Client: This site on the acetolactate synthase small subunit from the TACK group puts a helix with both greasy and charged side chains beside a strand with exposed backbone. How does a 68-residue minibinder satisfy both?

Target: MNQKAEPRILVMIVEDKPGVLYKVSSIIRRRGINIDAISVAATTEPGISKMTFLVNVDEETMEQLVRQIEKVPTVISVGSSPIRGLYSKELALIKANVSKPGEREALRALAMKFNARIVEEKAFTLTIEIVGLPEEVSNFINEVKVITEIVDLSRSGPVALSR

Starting binder: SPKNISDLSDAEFKELFELLARTIEAVVENYDLKEGEPIVVRLLVGGLEFEVTIFKGGNFTMRPVRDQ

In silico complex, binder last:
């Protein structure tokens, strides 16, 4: 019985050579795995970068993916974790419609529940900032959609450190 | 249903990463990026739209646009 897919972060340290991102992304793509976000950042060592992929897979598939990526010559190290096993945050900005009676008050209450900030109020829109785990950000967005329509949405994708 | 990088053809997938590399290089070379002031670019490949955020020094993120 396969475990259900869940959000997981795949993190690797790589040499900054042309085509490394393409090579790793090809491996993921060919397994039919959806990639929800990619982040690439330099490390403190020149010529060495950290690549982070947000994917939705079961544990067994993730383990197979890690073993395959480990074999890529320019990959120095690779690991994965459920988002729960990392210190991780994502930022989102949500602009929501508040044209109808009660919507503004409902969104204020929801923002308080999730420790989100209202960063702009206009006659017919509220803009809300949330920082949290990617799952918490997704849950907040889904609850906003129950209350009203989202006019605009921008998500950063996760940043993560091992605990 | 949402579309993702895995839905691209082989040619489109290669095009995406070539375009990404050129875009990052062009932004880093032609803009004086400041800390906390990234540039956001939208890439369109194979009918999919990607939001790329490029930071000072060439760090970046990319994600599919799914809000439409």
């Amino acid at each position: 019985m396969n475990q259900k897919a869940e959000p997981r972060i795949l993190v690797m340290i790589v040499e900054d050579k042309p085509g490394v991102l393409y090579k790793v992304s090809s491996i993921i793509r060919r397994r039919g795995i959806n990639i929800d976000a990619i982040s690439v950042a330099a490390t403190t060592e020149p010529g060495i970068s950290k690549m982070t992929f947000l994917v939705n897979v079961d544990e067994e598939t993730m383990e197979q993916l890690v073993r395959q990526i480990e074999k890529v010559p320019t990959v120095i190290s690779v690991g994965s974790s459920p988002i729960r096993g990392l210190y991780s945050k994502e930022l989102a900005l949500i602009k929501a419609n508040v044209s109808k009676p009660g919507e503004r008050e409902a969104l204020r209450a929801l923002a308080m529940k999730f420790n989100a900030r209202i960063v702009e109020e206009k006659a017919f829109t509220l803009t809300i900032e949330i920082v949290g785990l990617p799952e918490e950000v997704s849950n907040f967005i889904n609850e906003v959609k129950v209350i009203t329509e989202i006019v605009d949405l921008s998500r950063s994708g996760p940043v993560a450190l091992s605990r | 249903s949402p579309k993702n990088i895995s839905d691209l053809s082989d040619a489109e997938f290669k095009e995406l990463f070539e375009l990404l590399a050129r875009t990052i290089e062009a932004v880093v070379e032609n803009y004086d990026l400041k800390e906390g002031e990234p540039i956001v670019v939208r890439l369109l490949v194979g009918g999919l739209e990607f939001e790329v955020t490029i930071f000072k020094g060439g760090n970046f993120t990319m994600r599919p646009v799914r809000d439409q």

Consultant: The binder's first helix lies against the target helix, its third strand pairs with the target backbone at I38 and V40, and its N-terminal loop meets the target loop around N34. Every structure and outcome here is a computational prediction, untested by experiment. Each candidate is built on, and compared with, the best so far: the working design.

Client: What about the binder swaps F17→I + E51→R, in the first helix and second strand?

Consultant: Predicted binding is reduced. Binder F17 rests against target L21, Y22, S25 and I38, while isoleucine reaches only L21 and Y22. Binder R51 gains a salt bridge to target D152 and a hydrogen bond to the L153 backbone, where glutamate only grazes the target. The lost packing may outweigh those gains, but the swaps aren't separated.

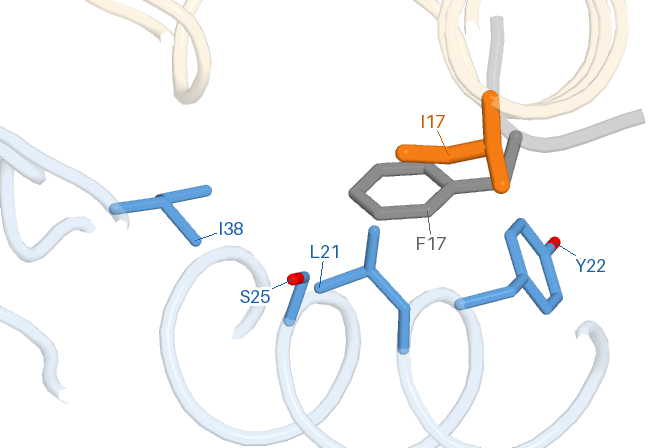
Binder F17→I, with the old side chain gray, the new one orange, and target L21, Y22, S25 and I38 blue. Here and below, any dashes link polar atoms that lie close in one sampled model; the text goes by what most predictions agree on, which may be fewer bonds.

Client: And S6→N, in the N-terminal loop?

Consultant: It outperforms in silico and becomes the working design. Serine touches target G32 and hydrogen-bonds to N34; asparagine instead leans on target R29 and bonds to the I33 backbone. Its longer reach may suit this loop better.

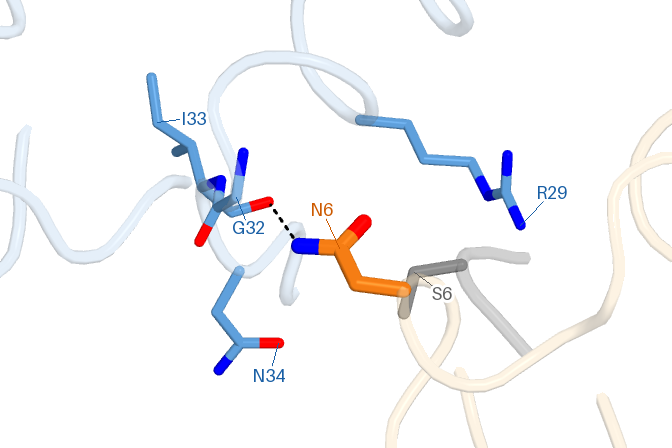
Binder S6→N beside target R29, G32, I33 and N34.

Client: What does T61→N do in the third strand?

Consultant: Predicted binding is essentially unchanged, so threonine stays. Both small polar side chains sit against target S39, which apparently accommodates either.

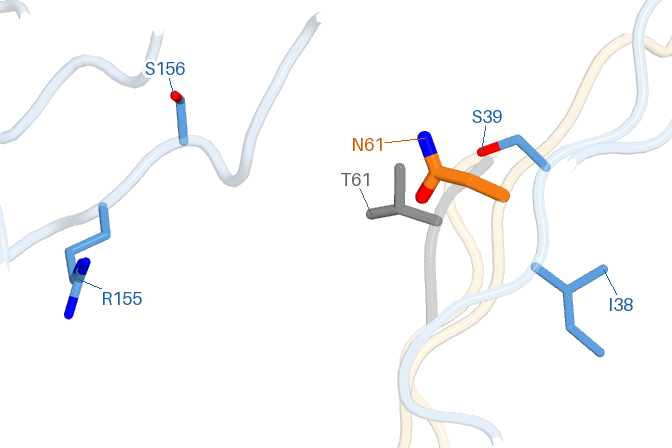
Binder T61→N with target I38, S39, R155 and S156.

Client: How about R66→D, near the C terminus?

Consultant: It performs about the same in silico and isn't kept. Arginine's salt bridge to target D36 disappears, and aspartate finds no lasting partner. That bridge seems to add little, perhaps because water competes for the charges.

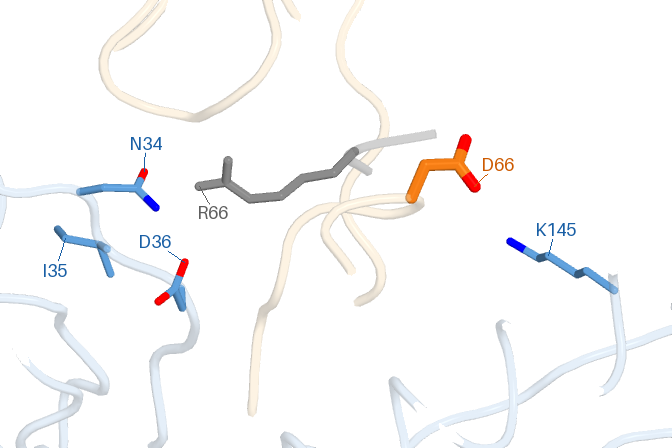
Binder R66→D with target N34, I35, D36 and K145.

Client: D10→Y, in the first helix?

Consultant: That is expected to reduce affinity. Aspartate forms a salt bridge with target R29, and tyrosine trades it for a hydrogen bond to target Y22. A neutral ring is probably a poor substitute for the negative charge here.

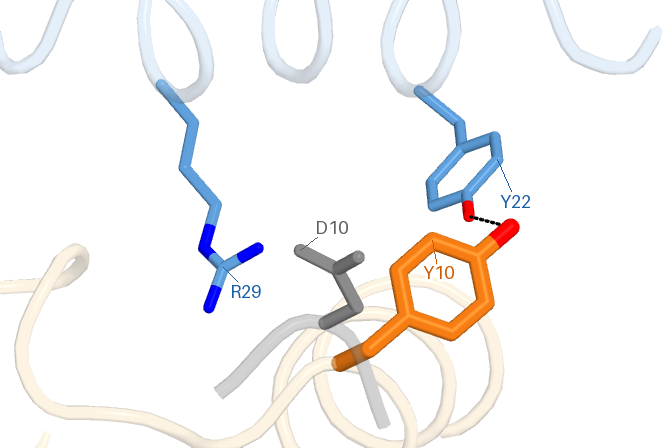
Binder D10→Y near target Y22 and R29.

Client: What of E51→W + F60→I, in the second and third strands?

Consultant: Predicted binding is greatly reduced. Binder I60 keeps the backbone pairing with target V40 but loses phenylalanine's contact with target L21. Binder W51 settles against target L153 and S154 without rescuing the pair. Poorer hydrophobic coverage of L21 is a plausible cause, though tryptophan could also contribute.

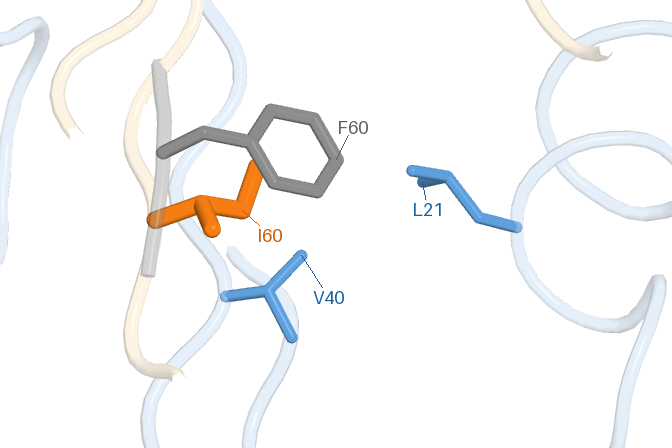
Binder F60→I with target L21 and V40.

Client: And N4→E + I5→M, in the N-terminal loop?

Consultant: The pair is expected to enhance affinity, and both swaps join the working design. Binder E4 still touches target N34, without asparagine's hydrogen bond. Binder M5 lies against target I35 as isoleucine does, and the backbones of binder M5 and N6 now bond to N34, while N6 leaves target R29. The loop may be better seated, but neither swap can take the credit alone.

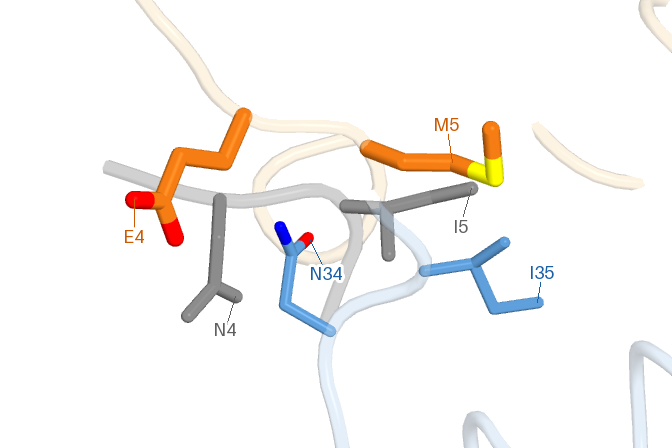
Binder N4→E + I5→M beside target N34 and I35.

Client: What happens with F50→V + R63→Q, in the second and third strands?

Consultant: Predicted binding is improved, and both are carried forward. Binder R63 forms a salt bridge with target E90 but also sits close to the positive target R155. Glutamine gives up the bridge, stays against target A37 and hydrogen-bonds to the R155 backbone, so relief of repulsion may help. Binder F13 also loses touch with target S26. Neither residue at binder position 50 holds a target contact, yet that swap could act through the fold.

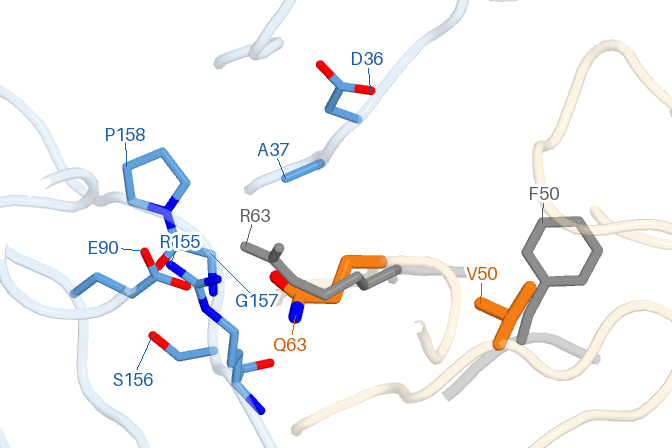
Binder F50→V + R63→Q with target residues including A37, E90 and R155.

Client: F13→L + Q63→M, in the first helix and third strand?

Consultant: This candidate underperforms badly in silico. Binder L13 retains target Y22 and R29 but misses S25, which phenylalanine reaches. Binder M63 touches target A37 and R155 but loses glutamine's hydrogen bond. In the loop, binder M5 loses a backbone bond to target R29, while binder N6 gains one to the target G32 backbone. Either swap could be responsible.

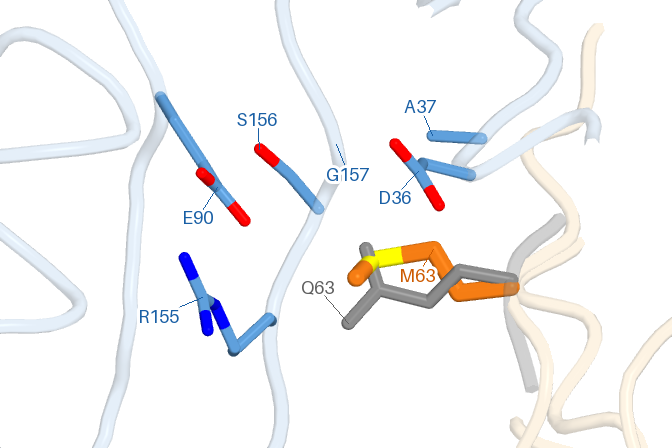
Binder Q63→M with target residues including A37, E90 and R155.

Client: What about F17→Q alone, in the first helix?

Consultant: It is expected to reduce affinity sharply. Like isoleucine, glutamine keeps target L21 and Y22 but loses S25 and I38. It also brings a polar amide to a largely nonpolar patch. Both variants suggest that the ring's size and hydrophobicity matter.

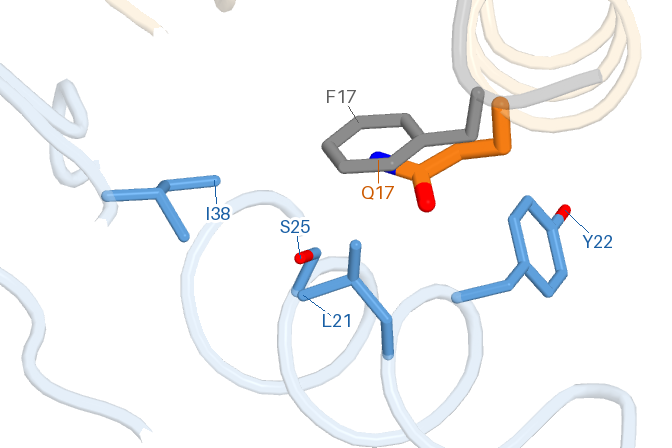
Binder F17→Q with target L21, Y22, S25 and I38.

Client: And L8→Y + F13→D, in the N-terminal loop and first helix?

Consultant: Predicted binding is greatly reduced. In the working design, the binder's L8 backbone bonds to target R29, and its F13 covers target Y22, S25 and R29. The candidate can't be placed reliably, so there are no new contacts to interpret. Replacing that ring with a charge is a reasonable suspect, but tyrosine may share the blame.

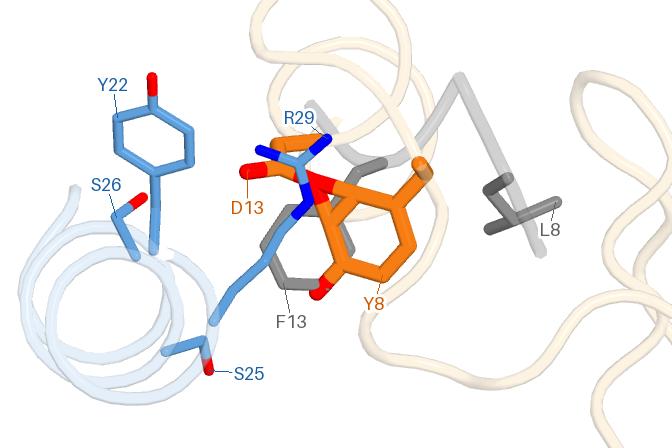
Binder L8→Y + F13→D with target Y22, S25, S26 and R29.

Client: How does E4→L fare in the N-terminal loop?

Consultant: Predicted binding is about unchanged, and glutamate stays. Either side chain rests on target N34, suggesting that charge matters little here. A new hydrogen bond from binder N6 to the target G32 backbone brings no evident benefit.

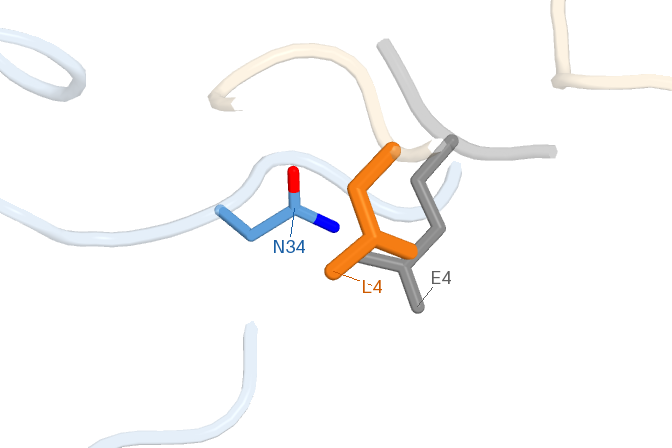
Binder E4→L next to target N34.

Client: N59→F, in the third strand?

Consultant: It underperforms in silico. Asparagine touches target A41 and hydrogen-bonds to the A42 backbone. Phenylalanine spreads over target V40, A41 and A42 but cannot make that bond. This part of the strand seems to prefer a polar partner to extra bulk.

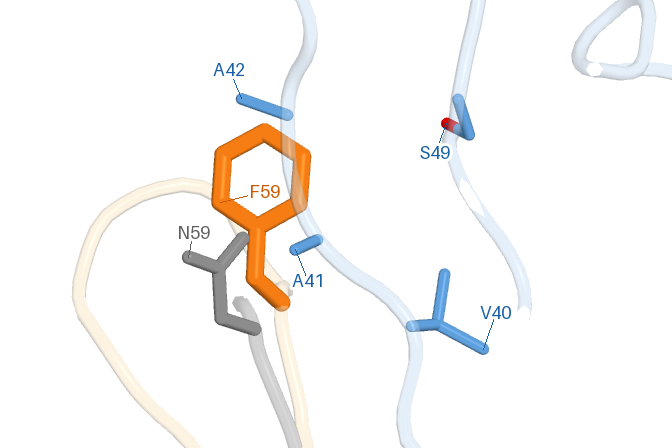
Binder N59→F with target V40, A41, A42 and S49.

Client: What about E4→N + N6→S, restoring those starting loop residues?

Consultant: That is expected to reduce affinity. Both positions still touch target N34, but serine lacks the bond to the target I33 backbone. Binder M5 also loses its bond to target R29, and binder R66 its bridge to target D36, despite new contacts with target S26 and K145. This fits the earlier preference for asparagine over serine, though position 4 changes too.

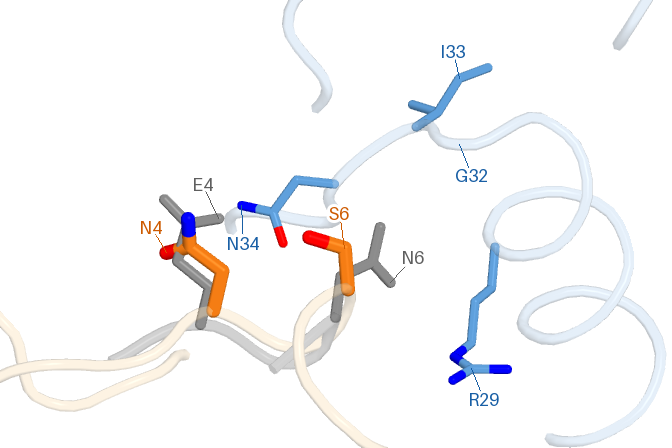
Binder E4→N + N6→S near target R29, G32, I33 and N34.

Client: And F60→L + Q63→E, both in the third strand?

Consultant: Predicted binding is reduced. Leucine, like isoleucine, keeps the pairing with target V40 and loses L21. Glutamate stays against target A37 but lacks glutamine's amide donor, and the bond to the R155 backbone goes. Either loss could account for the result.

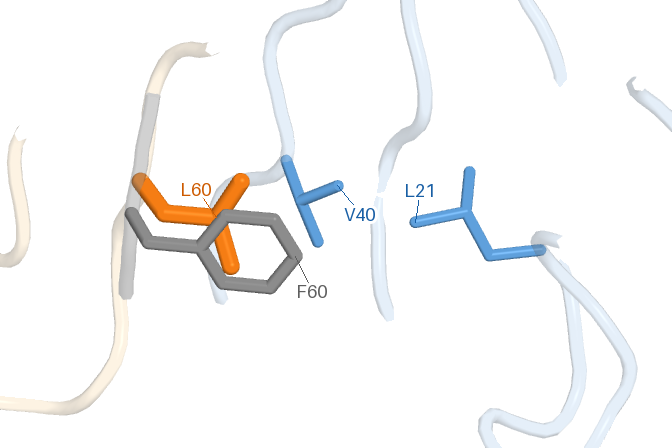
Binder F60→L with target L21 and V40.

Client: What do N6→R + K14→R do, in the N-terminal loop and first helix?

Consultant: They leave predicted binding roughly level and aren't adopted. Binder R14 lies against target Y22 as lysine does. Binder R6 keeps the contacts with target N34 but loses the I33 bond. Unless the swaps offset each other, that bond is dispensable and doesn't fully explain asparagine's advantage over serine.

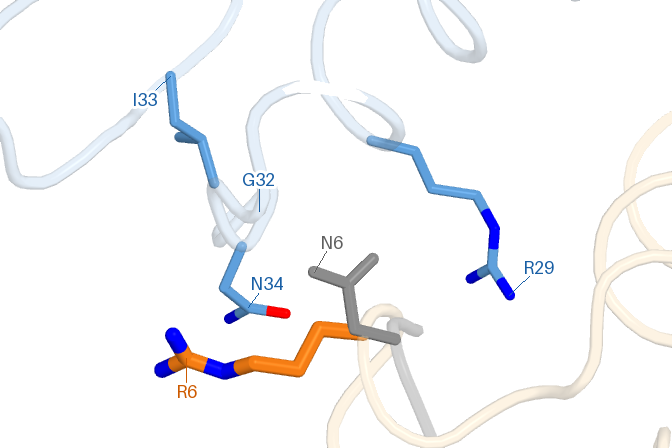
Binder N6→R beside target R29, G32, I33 and N34.

Client: K14→V + E51→V, in the first helix and second strand?

Consultant: The pair underperforms in silico. Binder V14 still touches target Y22, and binder V51 loses only glutamate's glancing contact with target S154 and R155. The contacts don't explain the drop.

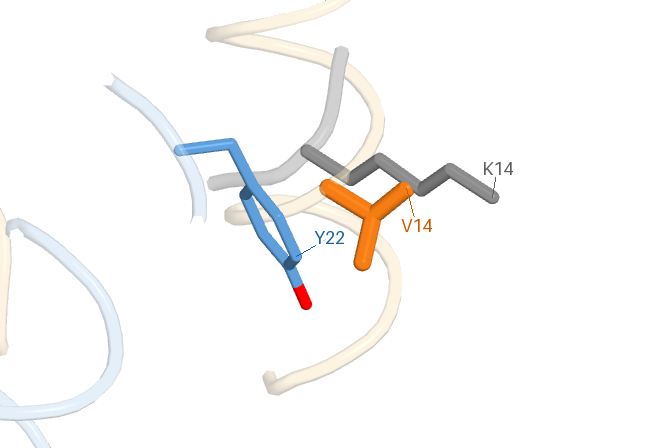
Binder K14→V next to target Y22.

Client: Which design comes out best overall?

Consultant: The one carrying N4→E + I5→M + S6→N + F50→V + R63→Q. It far outperforms the start in silico, and its interface is predicted with confidence.

Final binder: SPKEMNDLSDAEFKELFELLARTIEAVVENYDLKEGEPIVVRLLVGGLEVEVTIFKGGNFTMQPVRDQ

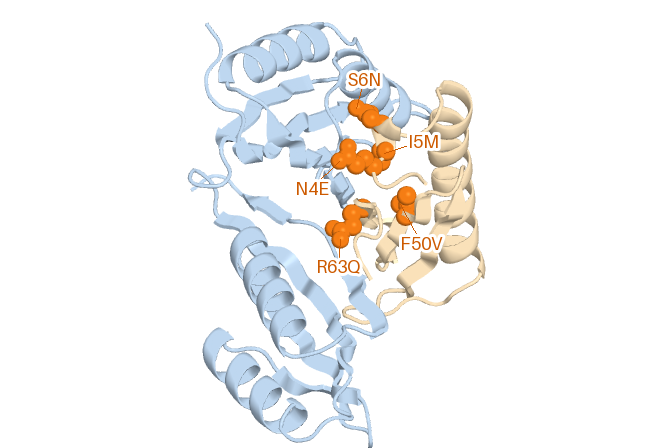
The final complex, with the target pale blue, the binder pale orange and side chains that differ from the start as orange spheres.

Client: So what does this target want from a binder?

Consultant: The predictions favor phenylalanine at binder positions 13, 17 and 60, covering the target helix around L21, Y22 and S25 and the neighboring strand. The case is clearest for F17, since the others change only in pairs. The binder's F60 and M62 backbones pair with target V40 and I38.

Around that core they favor specific polar partners: binder D10 for target R29, binder N59 for the target A42 backbone, and probably a neutral amide at binder position 63 for the target R155 backbone. The binder loop does best with its backbone bonded to target N34, asparagine over serine at position 6, and the E4 and M5 pair. Positions 4, 61 and 66 tolerate the single swaps tried.

They argue against shrinking those aromatic side chains or making them polar, and against trading the polar contacts of binder D10 or N59 for a bulky ring.